# Fitting a minibinder to the acetylase RimI

RimI, here from Pseudomonadota, is the enzyme that acetylates ribosomal protein S18. The site in this study combined a helical face bearing charged and nonpolar side chains, strands carrying aromatic residues, and a highly charged loop.

Target sequence: MFRCRSTNQPVTPALAMMEIQIATSEDCRAIAELHVQVWQYAYRDILPEQYLASLSVTEREAMWRRVVEGQTAQLLVARIAGGVVGFVAFGTSRDEDASTDRAEIWAIYVNVTFWSMGVGRHLWLQAQQRILAEEYKSVSLWVLAENERALRFYERAGFVVEPQSRKSFELGGTTVEELRYSRGVG

Starting 64-residue minibinder: DDDDVDVDGVRLRIRPRFRFRYRFRAERLSDGDFPTYLVYIESPRMNFVGLFELNDDGELYVIF

Predicted starting complex, target first:
């Protein structure tokens, strides 16, 4: 009788050592550095190279420090060996048409060298637990229509595109389109 | 419904998808081709701070 190995799939050693915690002000520089690096890589074929090269870590750090200090969103970090490898920010939906029981994922970013290792999934699951505990009934997010990796990630997490949500805006002097995706919670 | 605010002598407008009843102030962070602002929003529903970018049409768009 041959043994089935489905129950013996390896957990990535880095993932087994991952901790997800509430961010503090001491994390904000690392978060900002990761934020810029992921934007520069993920959007390299969507946004102008000059614009991406001009992104400021200091400006992003200032923003994340204000978020942490003012508690205007929940901000979780994923750490491996004490280093920040990803983060998620979420809170009440900012959209005009949202009811008070809709949450929003403001951002999920993972260090590119840790992509496809489950970091983003674990960040989302921790955010989902908090969203559910705070009695939201649904959660939504906006994603660039051309960001196919992000679209696949959200679809696997059970998000579905909202019909006719497509909107255009300028980012870095380029017209981009975004879509709203949503799902129920609970 | 007042979408505009004056910052450093420039009248700024927040993109409609973030329009709800609020008061806001903005702090310019940079000059150049794509000026950025910290925007603080206070409303009965939520308080929010975000990083916004000014476009060529004079509209602020949230980056986060």
């Amino acid at each position: 009788m041959f043994r089935c190995r489905s129950t013996n799939q390896p957990v990535t050693p880095a993932l087994a050592m991952m901790e997800i915690q509430i961010a503090t002000s001491e994390d904000c520089r690392a978060i900002a550095e990761l934020h810029v690096q992921v934007w520069q890589y993920a959007y390299r074929d969507i946004l102008p190279e000059q614009y991406l090269a001009s992104l400021s870590v200091t400006e992003r750090e200032a923003m994340w420090r204000r978020v942490v200090e003012g508690q205007t969103a929940q901000l979780l970090v994923a750490r491996i060996a004490g280093g920040v490898v990803g983060f998620v920010a979420f809170g009440t939906s900012r959209d005009e048409d949202a009811s008070t029981d809709r949450a929003e994922i403001w951002a999920i970013y993972v260090n590119v060298t840790f992509w496809s290792m489950g970091v983003g999934r674990h960040l989302w699951l921790q955010a989902q637990q908090r969203i559910l505990a705070e009695e939201y009934k649904s959660v939504s997010l906006w994603v660039l229509a051309e960001n196919e990796r992000a679209l696949r990630f959200y679809e696997r997490a059970g998000f579905v595109v909202e019909p006719q949500s497509r909107k255009s805006f300028e980012l870095g002097g380029t017209t981009v389109e975004e879509l709203r995706y949503s799902r129920g919670v609970g | 419904d007042d979408d505009d605010v004056d910052v450093d002598g420039v009248r700024l407008r927040i993109r409609p998808r973030f329009r709800f009843r609020y008061r806001f102030r903005a702090e310019r962070l940079s000059d150049g081709d794509f000026p950025t602002y910290l925007v603080y929003i206070e409303s009965p529903r939520m308080n929010f701070v975000g990083l916004f970018e000014l476009n060529d049409d004079g509209e602020l768009y949230v980056i986060f």

All structures and changes in binding came from computation, not experiment. In each round a script mutated the baseline, the best binder found up to that point.

## The central strand and its flanks

Round 1 combined N47E, V49Q and E53M in the binder's fifth strand. Asn47 had grazed target Thr72, Val49 had rested on target Arg66 and Val67, and Glu53 had hydrogen-bonded to target Tyr51 and the Gly172 backbone. The variant was predicted to bind far worse. No reliable pose emerged, but making a nonpolar contact polar and removing hydrogen bonds were both plausible costs.

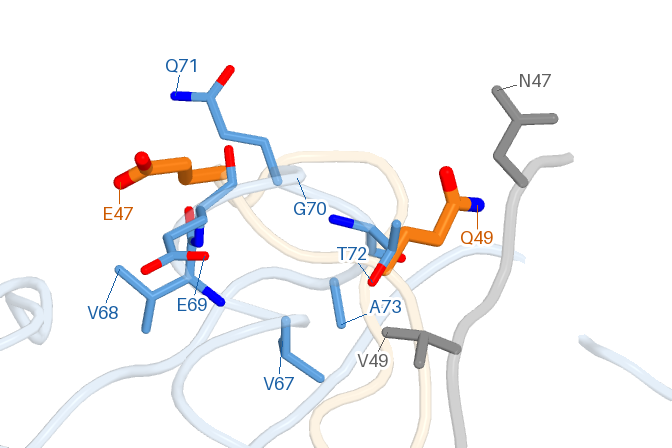
V49Q and N47E, overlaid on the baseline pose near target Val67 and Thr72, with old side chains gray, new ones orange and target residues blue. These views use one predicted model apiece and draw its polar contacts as dashes; the text follows the consensus of the predictions, so the two can differ.

Round 2 paired M46Y with V49S. Binder Met46 had lain against target Arg94 and Trp106, and Val49 against the target helix. The predicted effect was strongly negative. The binder could not be placed with confidence; tyrosine may have crowded the loop, or serine covered the helix poorly.

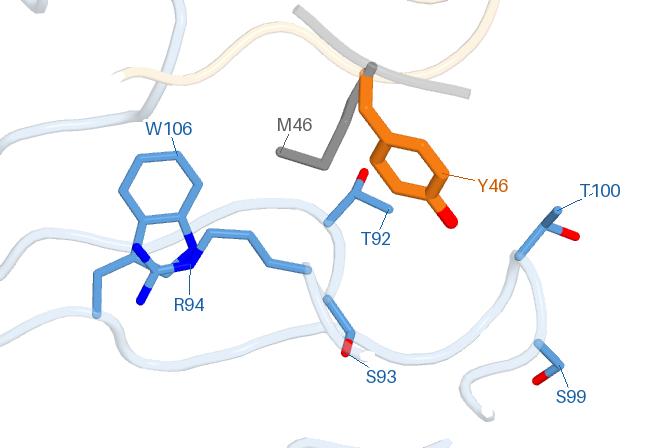
M46Y, overlaid on the baseline pose near target Arg94 and Trp106.

Round 3 introduced Y40F, F48Q and E53D. Binder Tyr40 and Glu53 had hydrogen-bonded to target Arg66 and Tyr51 respectively, while Phe48 had covered target Arg94 and Trp106. Much worse binding was predicted. The pose was uncertain, and the lost hydroxyl, lost ring and shortened acid could each have contributed.

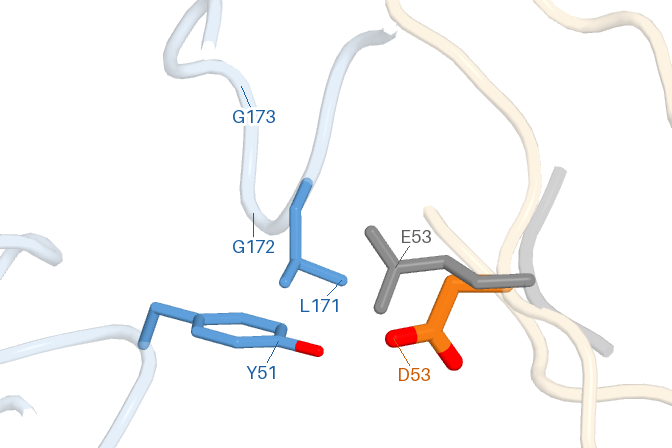
E53D, overlaid on the baseline pose near target Tyr51 and Gly172.

Round 4 tested L29A and F34Y. Binder Leu29 had touched target Glu59, and Phe34 had met target Tyr51, Gly172 and Gly173. This design was predicted to bind worse, so the starting sequence remained the baseline. Without a dependable pose, reduced packing by alanine and an awkward tyrosine hydroxyl were only possibilities.

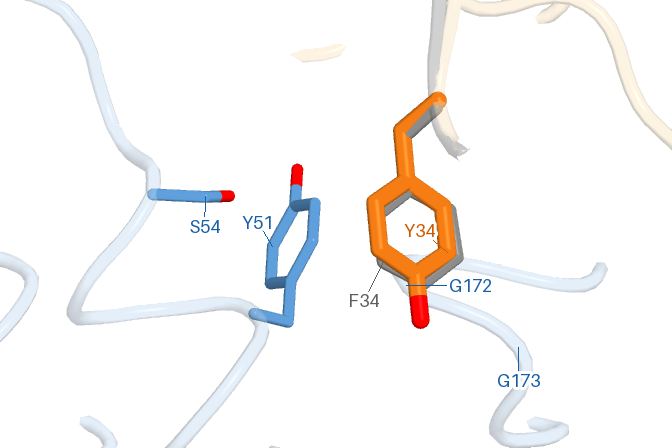
F34Y beside target Tyr51, Gly172 and Gly173.

## The loop at position 46 and the C-terminus

Round 5 brought R19A, E42R and M46Q. Binder Arg19 had brushed target Glu96, Glu42 had lacked a steady partner, and Met46 had leaned on target Arg94 and Trp106. The predicted effect was positive, and all three mutations entered the baseline. Gln46 hydrogen-bonded to the target's Thr92 side chain and to its backbone at Thr72 and Thr92. Ala19 settled against target Glu96, while Arg42 found no lasting contact. An amide can both donate and accept hydrogen bonds, which probably suited this polar edge, although its contribution was not isolated.

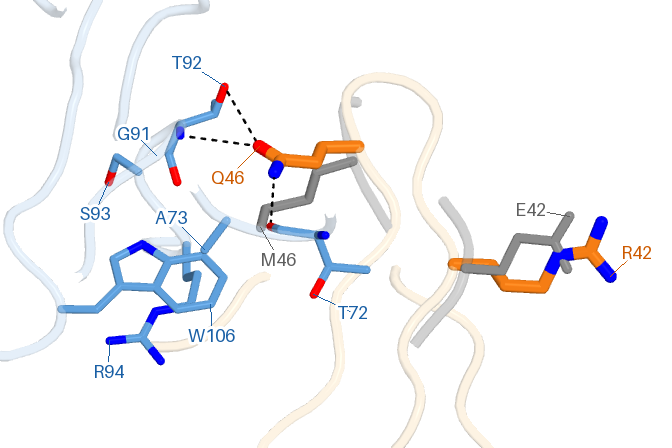
M46Q and E42R, shown with target Thr72, Thr92 and Arg94.

Round 6 combined Y40F and F64D. Binder Tyr40 had hydrogen-bonded to target Arg66, and the terminal Phe64 had nestled among target His35, Met63, Trp64 and Trp106. The variant was predicted to bind far worse. It had no reliable pose, and this round alone could not distinguish the missing hydroxyl from the missing ring.

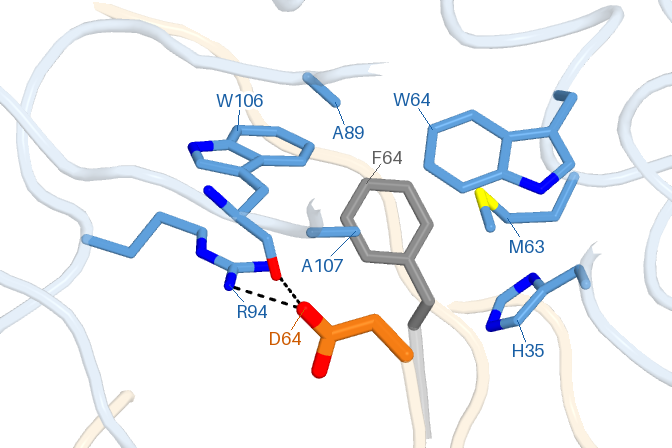
F64D among target His35, Met63, Trp64 and Trp106.

Round 7 paired F64D with R28K, replacing the same terminal ring and a binder arginine that had no steady target contact. Better binding was predicted, and both mutations were kept. Asp64 formed a salt bridge with target Arg94, and its backbone hydrogen-bonded to target Tyr109. Binder Ala19 traded its contact with target Glu96 for a backbone hydrogen bond to Arg94. Binder Arg21 gained a salt bridge to target Glu96, while binder Arg17 lost its bridge to target Glu178. Charge pairing apparently compensated for the lost ring, which cast suspicion on Y40F in round 6.

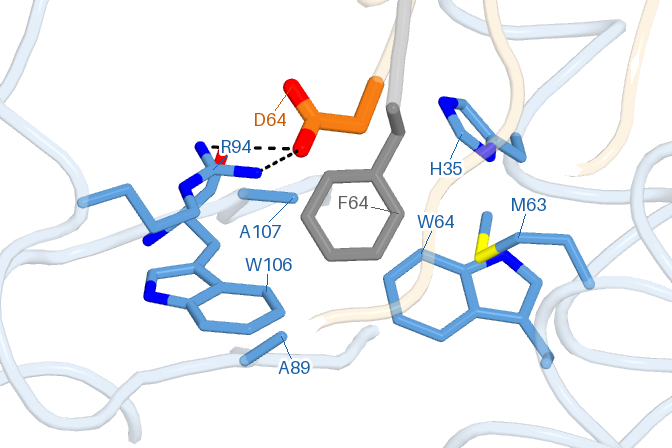
F64D, shown with target His35, Arg94 and Trp106.

## The arginine-rich loop and the binder's sheet

Round 8 introduced R17K and F34Q. Binder Arg17 had formed a salt bridge with target Asp95, bonded to the Glu96 backbone and lain on Trp142; Phe34 had sat against target Tyr51. The predicted effect was sharply negative. No pose was trustworthy, but both mutations replaced broad, flat groups that may have suited their aromatic neighbours.

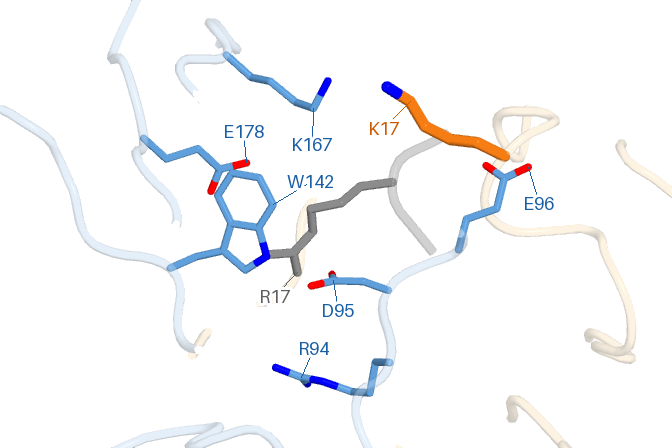
R17K, overlaid on the baseline pose near target Asp95 and Trp142.

Round 9 made A19K, Q46L and L51K. Binder Ala19 had bonded to the backbone of target Arg94, Gln46 to target Gln71, Thr72 and Thr92, and Leu51 had rested on target Glu59, Arg60 and Met63. The design was predicted to bind much worse. Its placement was unresolved; leucine's inability to form side-chain hydrogen bonds and burial of a charge at binder position 51 were likely liabilities.

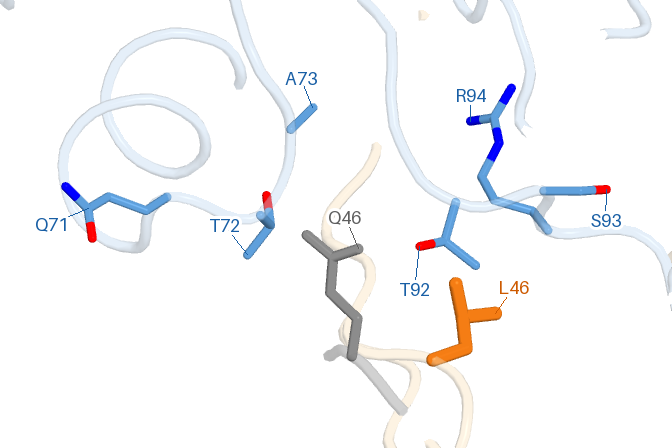
Q46L, overlaid on the baseline pose near target Gln71, Thr72 and Thr92.

In round 10, Y40W replaced the binder's hydrogen-bond partner for target Arg66, and R45N shortened a side chain touching target Thr100. Predicted binding was far worse. No clear pose resulted, though the bulkier tryptophan may have been unable to stand in for tyrosine's hydroxyl.

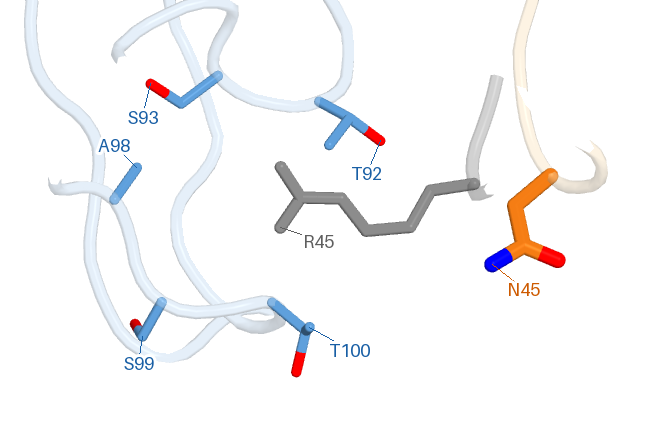
R45N, overlaid on the baseline pose near target Thr92 and Thr100.

Round 11 combined R17T, Y40F and D64S, at binder positions that had made polar contacts with target Asp95, Arg66 and Arg94 respectively. A large negative effect was predicted. Thr17 only skimmed the target, Phe40 touched target Arg66 without a hydrogen bond, and Ser64 lay against target Met63. Binder Arg21 also lost its salt bridge, and binder Arg25 approached the like-charged target Arg66. A general loss of charge complementarity was the likely cause.

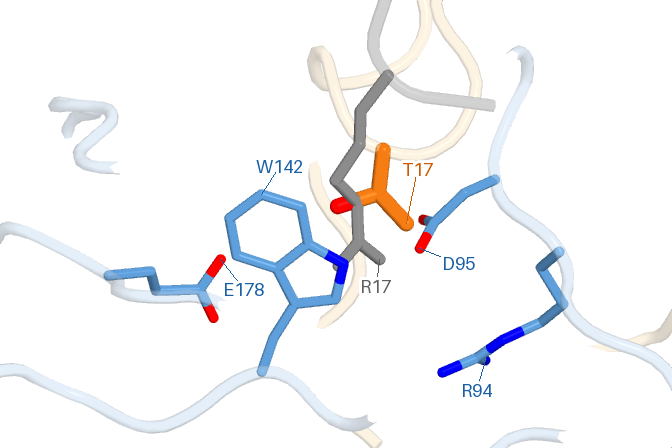
R17T beside target Arg94, Asp95 and Trp142.

Round 12 tested V49I and E53D. Binder Val49 had fitted against target Arg66, Val67 and Thr72, and Glu53 had hydrogen-bonded to target Tyr51. The variant was predicted to bind far worse and lacked a dependable pose. Each mutation preserved chemical character while adding or removing one carbon, suggesting that size or reach mattered at one position or both.

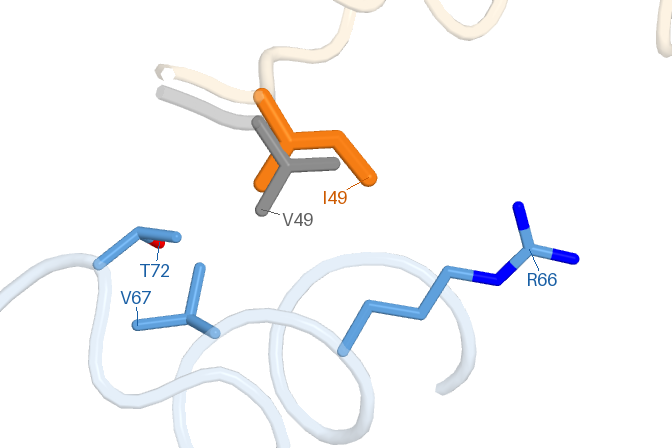
V49I beside target Arg66, Val67 and Thr72.

## Around target Trp39 and Tyr51

Round 13 introduced F34H and I63L. Binder Phe34 had contacted target Tyr51, Gly172 and Gly173, and Ile63 had rested on target Trp39. This variant was predicted to bind better and became the baseline. His34 stayed against target Tyr51 and Gly172, and Leu63 against target Trp39. Binder Asp64 gained contact with target Trp106 and a backbone hydrogen bond to Trp39, while Gln46 regained its bond to the target's Thr92 backbone. Leucine's different branching may have let the terminus settle, but neither mutation was tested alone.

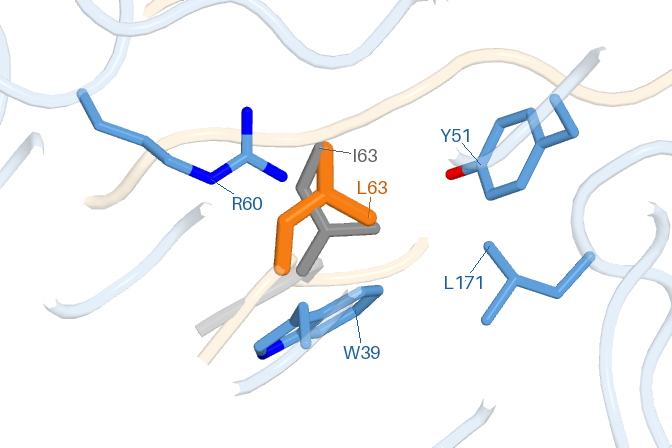
I63L, shown with target Trp39, Tyr51 and Leu171.

Round 14 brought P16S, L29R and V62P. Binder Pro16 and Val62 had lightly touched target Glu96 and Arg94 respectively, and Leu29 had lain on target Glu59. The predicted effect was strongly negative. With no reliable pose, contacts offered no explanation, though removing one proline and adding another could have altered the binder's backbone.

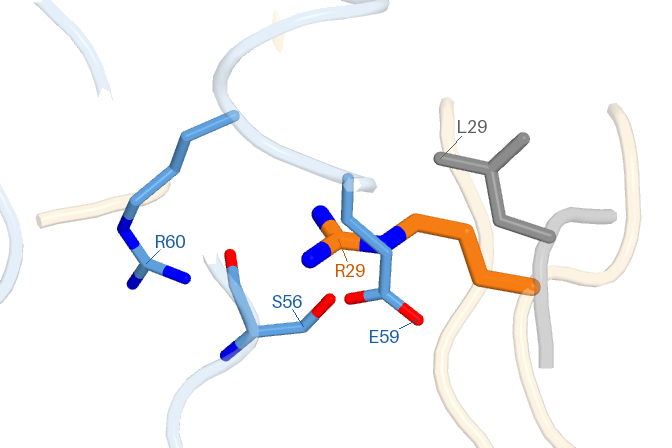
L29R, overlaid on the baseline pose near target Ser56, Glu59 and Arg60.

Round 15 combined A19R, R45N and E53F. Binder Ala19 had bonded to the backbone of target Arg94, Arg45 had touched target Thr92 and Thr100, and Glu53 had engaged target Tyr51. Much worse binding was predicted. Arg19 now lay against target Glu96, Asn45 had no steady partner, and Phe53 met target Phe169 and Leu171. Binder Asp56 gained hydrogen bonds to the target backbone, but the new contacts apparently did not repay those lost at binder positions 19, 45, 46, 51 and 53.

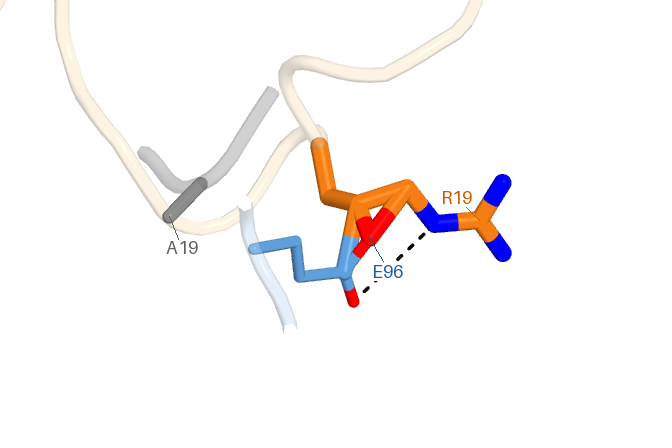
A19R near target Glu96, with the baseline binder overlaid on the variant's pose.

## The sheet facing the target helix

Round 16 paired D2A with Y40F. Binder Asp2 had made no steady target contact, whereas Tyr40 had hydrogen-bonded to target Arg66. The design was predicted to bind far worse, and its pose was uncertain. Together with the earlier mutations at binder position 40, this pointed to the tyrosine hydroxyl, although an indirect effect of D2A could not be excluded.

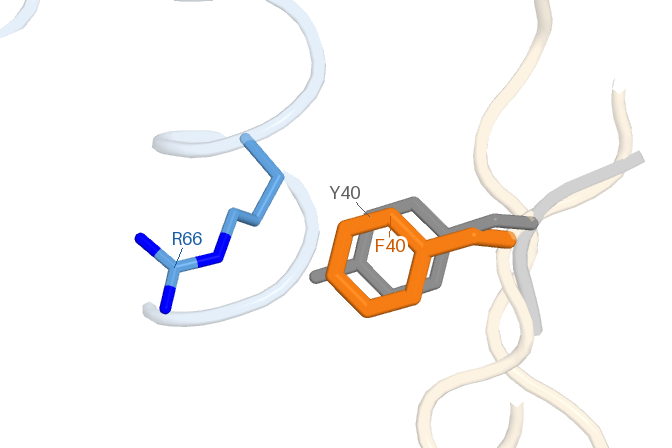
Y40F, overlaid on the baseline pose near target Arg66.

Round 17 made L29R and V62P, altering the binder's contact with target Glu59 and its glancing touch on target Arg94. The predicted effect was heavily negative, so the loss in round 14 had not required P16S. No convincing pose emerged. Proline, lacking a backbone NH, may have disrupted the binder's sixth strand, or arginine may have fitted poorly despite the nearby acid.

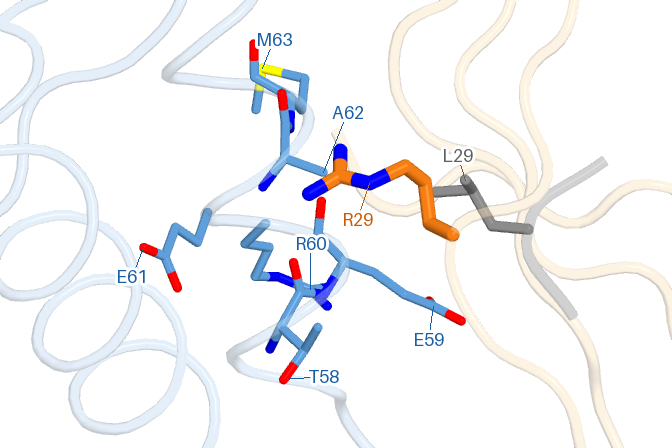
L29R, overlaid on the baseline pose near target Glu59, Ala62 and Met63.

Round 18 tested F24A and G50F. Binder Phe24 had lacked a steady target partner, and Gly50 had grazed target Met63. The variant was predicted to bind much worse. Ala24 remained unengaged and Phe50 reached target Trp106, but binder Leu63 lost its packing against target Trp39, and binder Asp64 its hydrogen bond there. The added ring may have displaced the terminus, or removing Phe24 may have loosened the binder's fold.

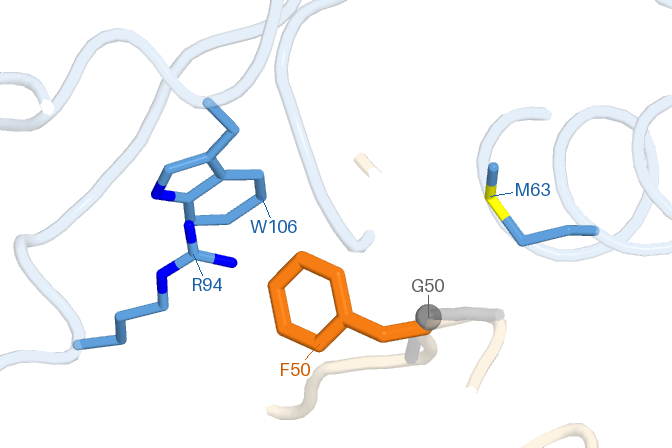
G50F, shown with target Met63, Arg94 and Trp106.

## The interface as a whole

The best design came from round 13 and was predicted to bind far better than the start. It carried R19A, R28K, F34H, E42R, M46Q, I63L and F64D.

Final sequence: DDDDVDVDGVRLRIRPRFAFRYRFRAEKLSDGDHPTYLVYIRSPRQNFVGLFELNDDGELYVLD

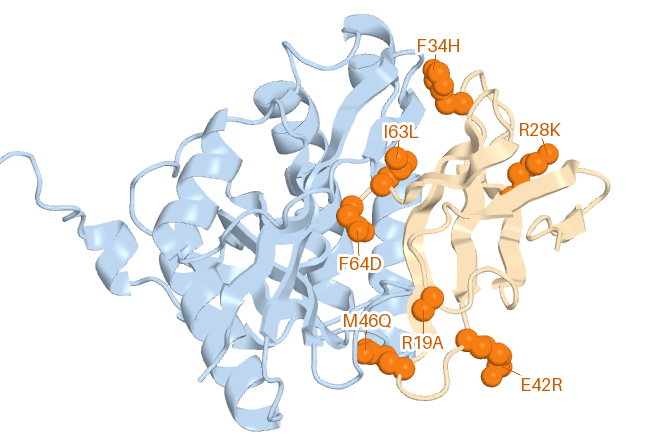
The final complex, with the target pale blue, the binder pale orange and side chains that differ from the start as orange spheres.

The predictions favored a binder with closely fitted nonpolar side chains surrounded by specific polar contacts. On the fifth strand, that meant an aromatic Phe48 against target Arg94 and Trp106, a compact Val49 by target Val67, a minimal Gly50, and Leu51 on target Met63. Around them, the models preferred tyrosine at binder position 40 for target Arg66, a glutamine amide at 46 for target Thr72 and Thr92, and glutamate's reach at 53 for target Tyr51.

The target's charged loop was best matched by opposite charges: binder Arg17 for Asp95, binder Arg21 for Glu96, and the binder's terminal Asp64 for Arg94. Leucine at binder position 63 and histidine at 34 were favored as a pair, against target Trp39 and Tyr51 respectively.

The predictions disfavored designs that replaced binder Tyr40, Arg17 or Glu53, shortened Arg45, changed Leu29, put polar side chains at 48, 49 or 51, added bulk at 50, or placed proline at 62. Because mutations always came in groups, each preference remained an inference, with the case for keeping Tyr40 the best supported.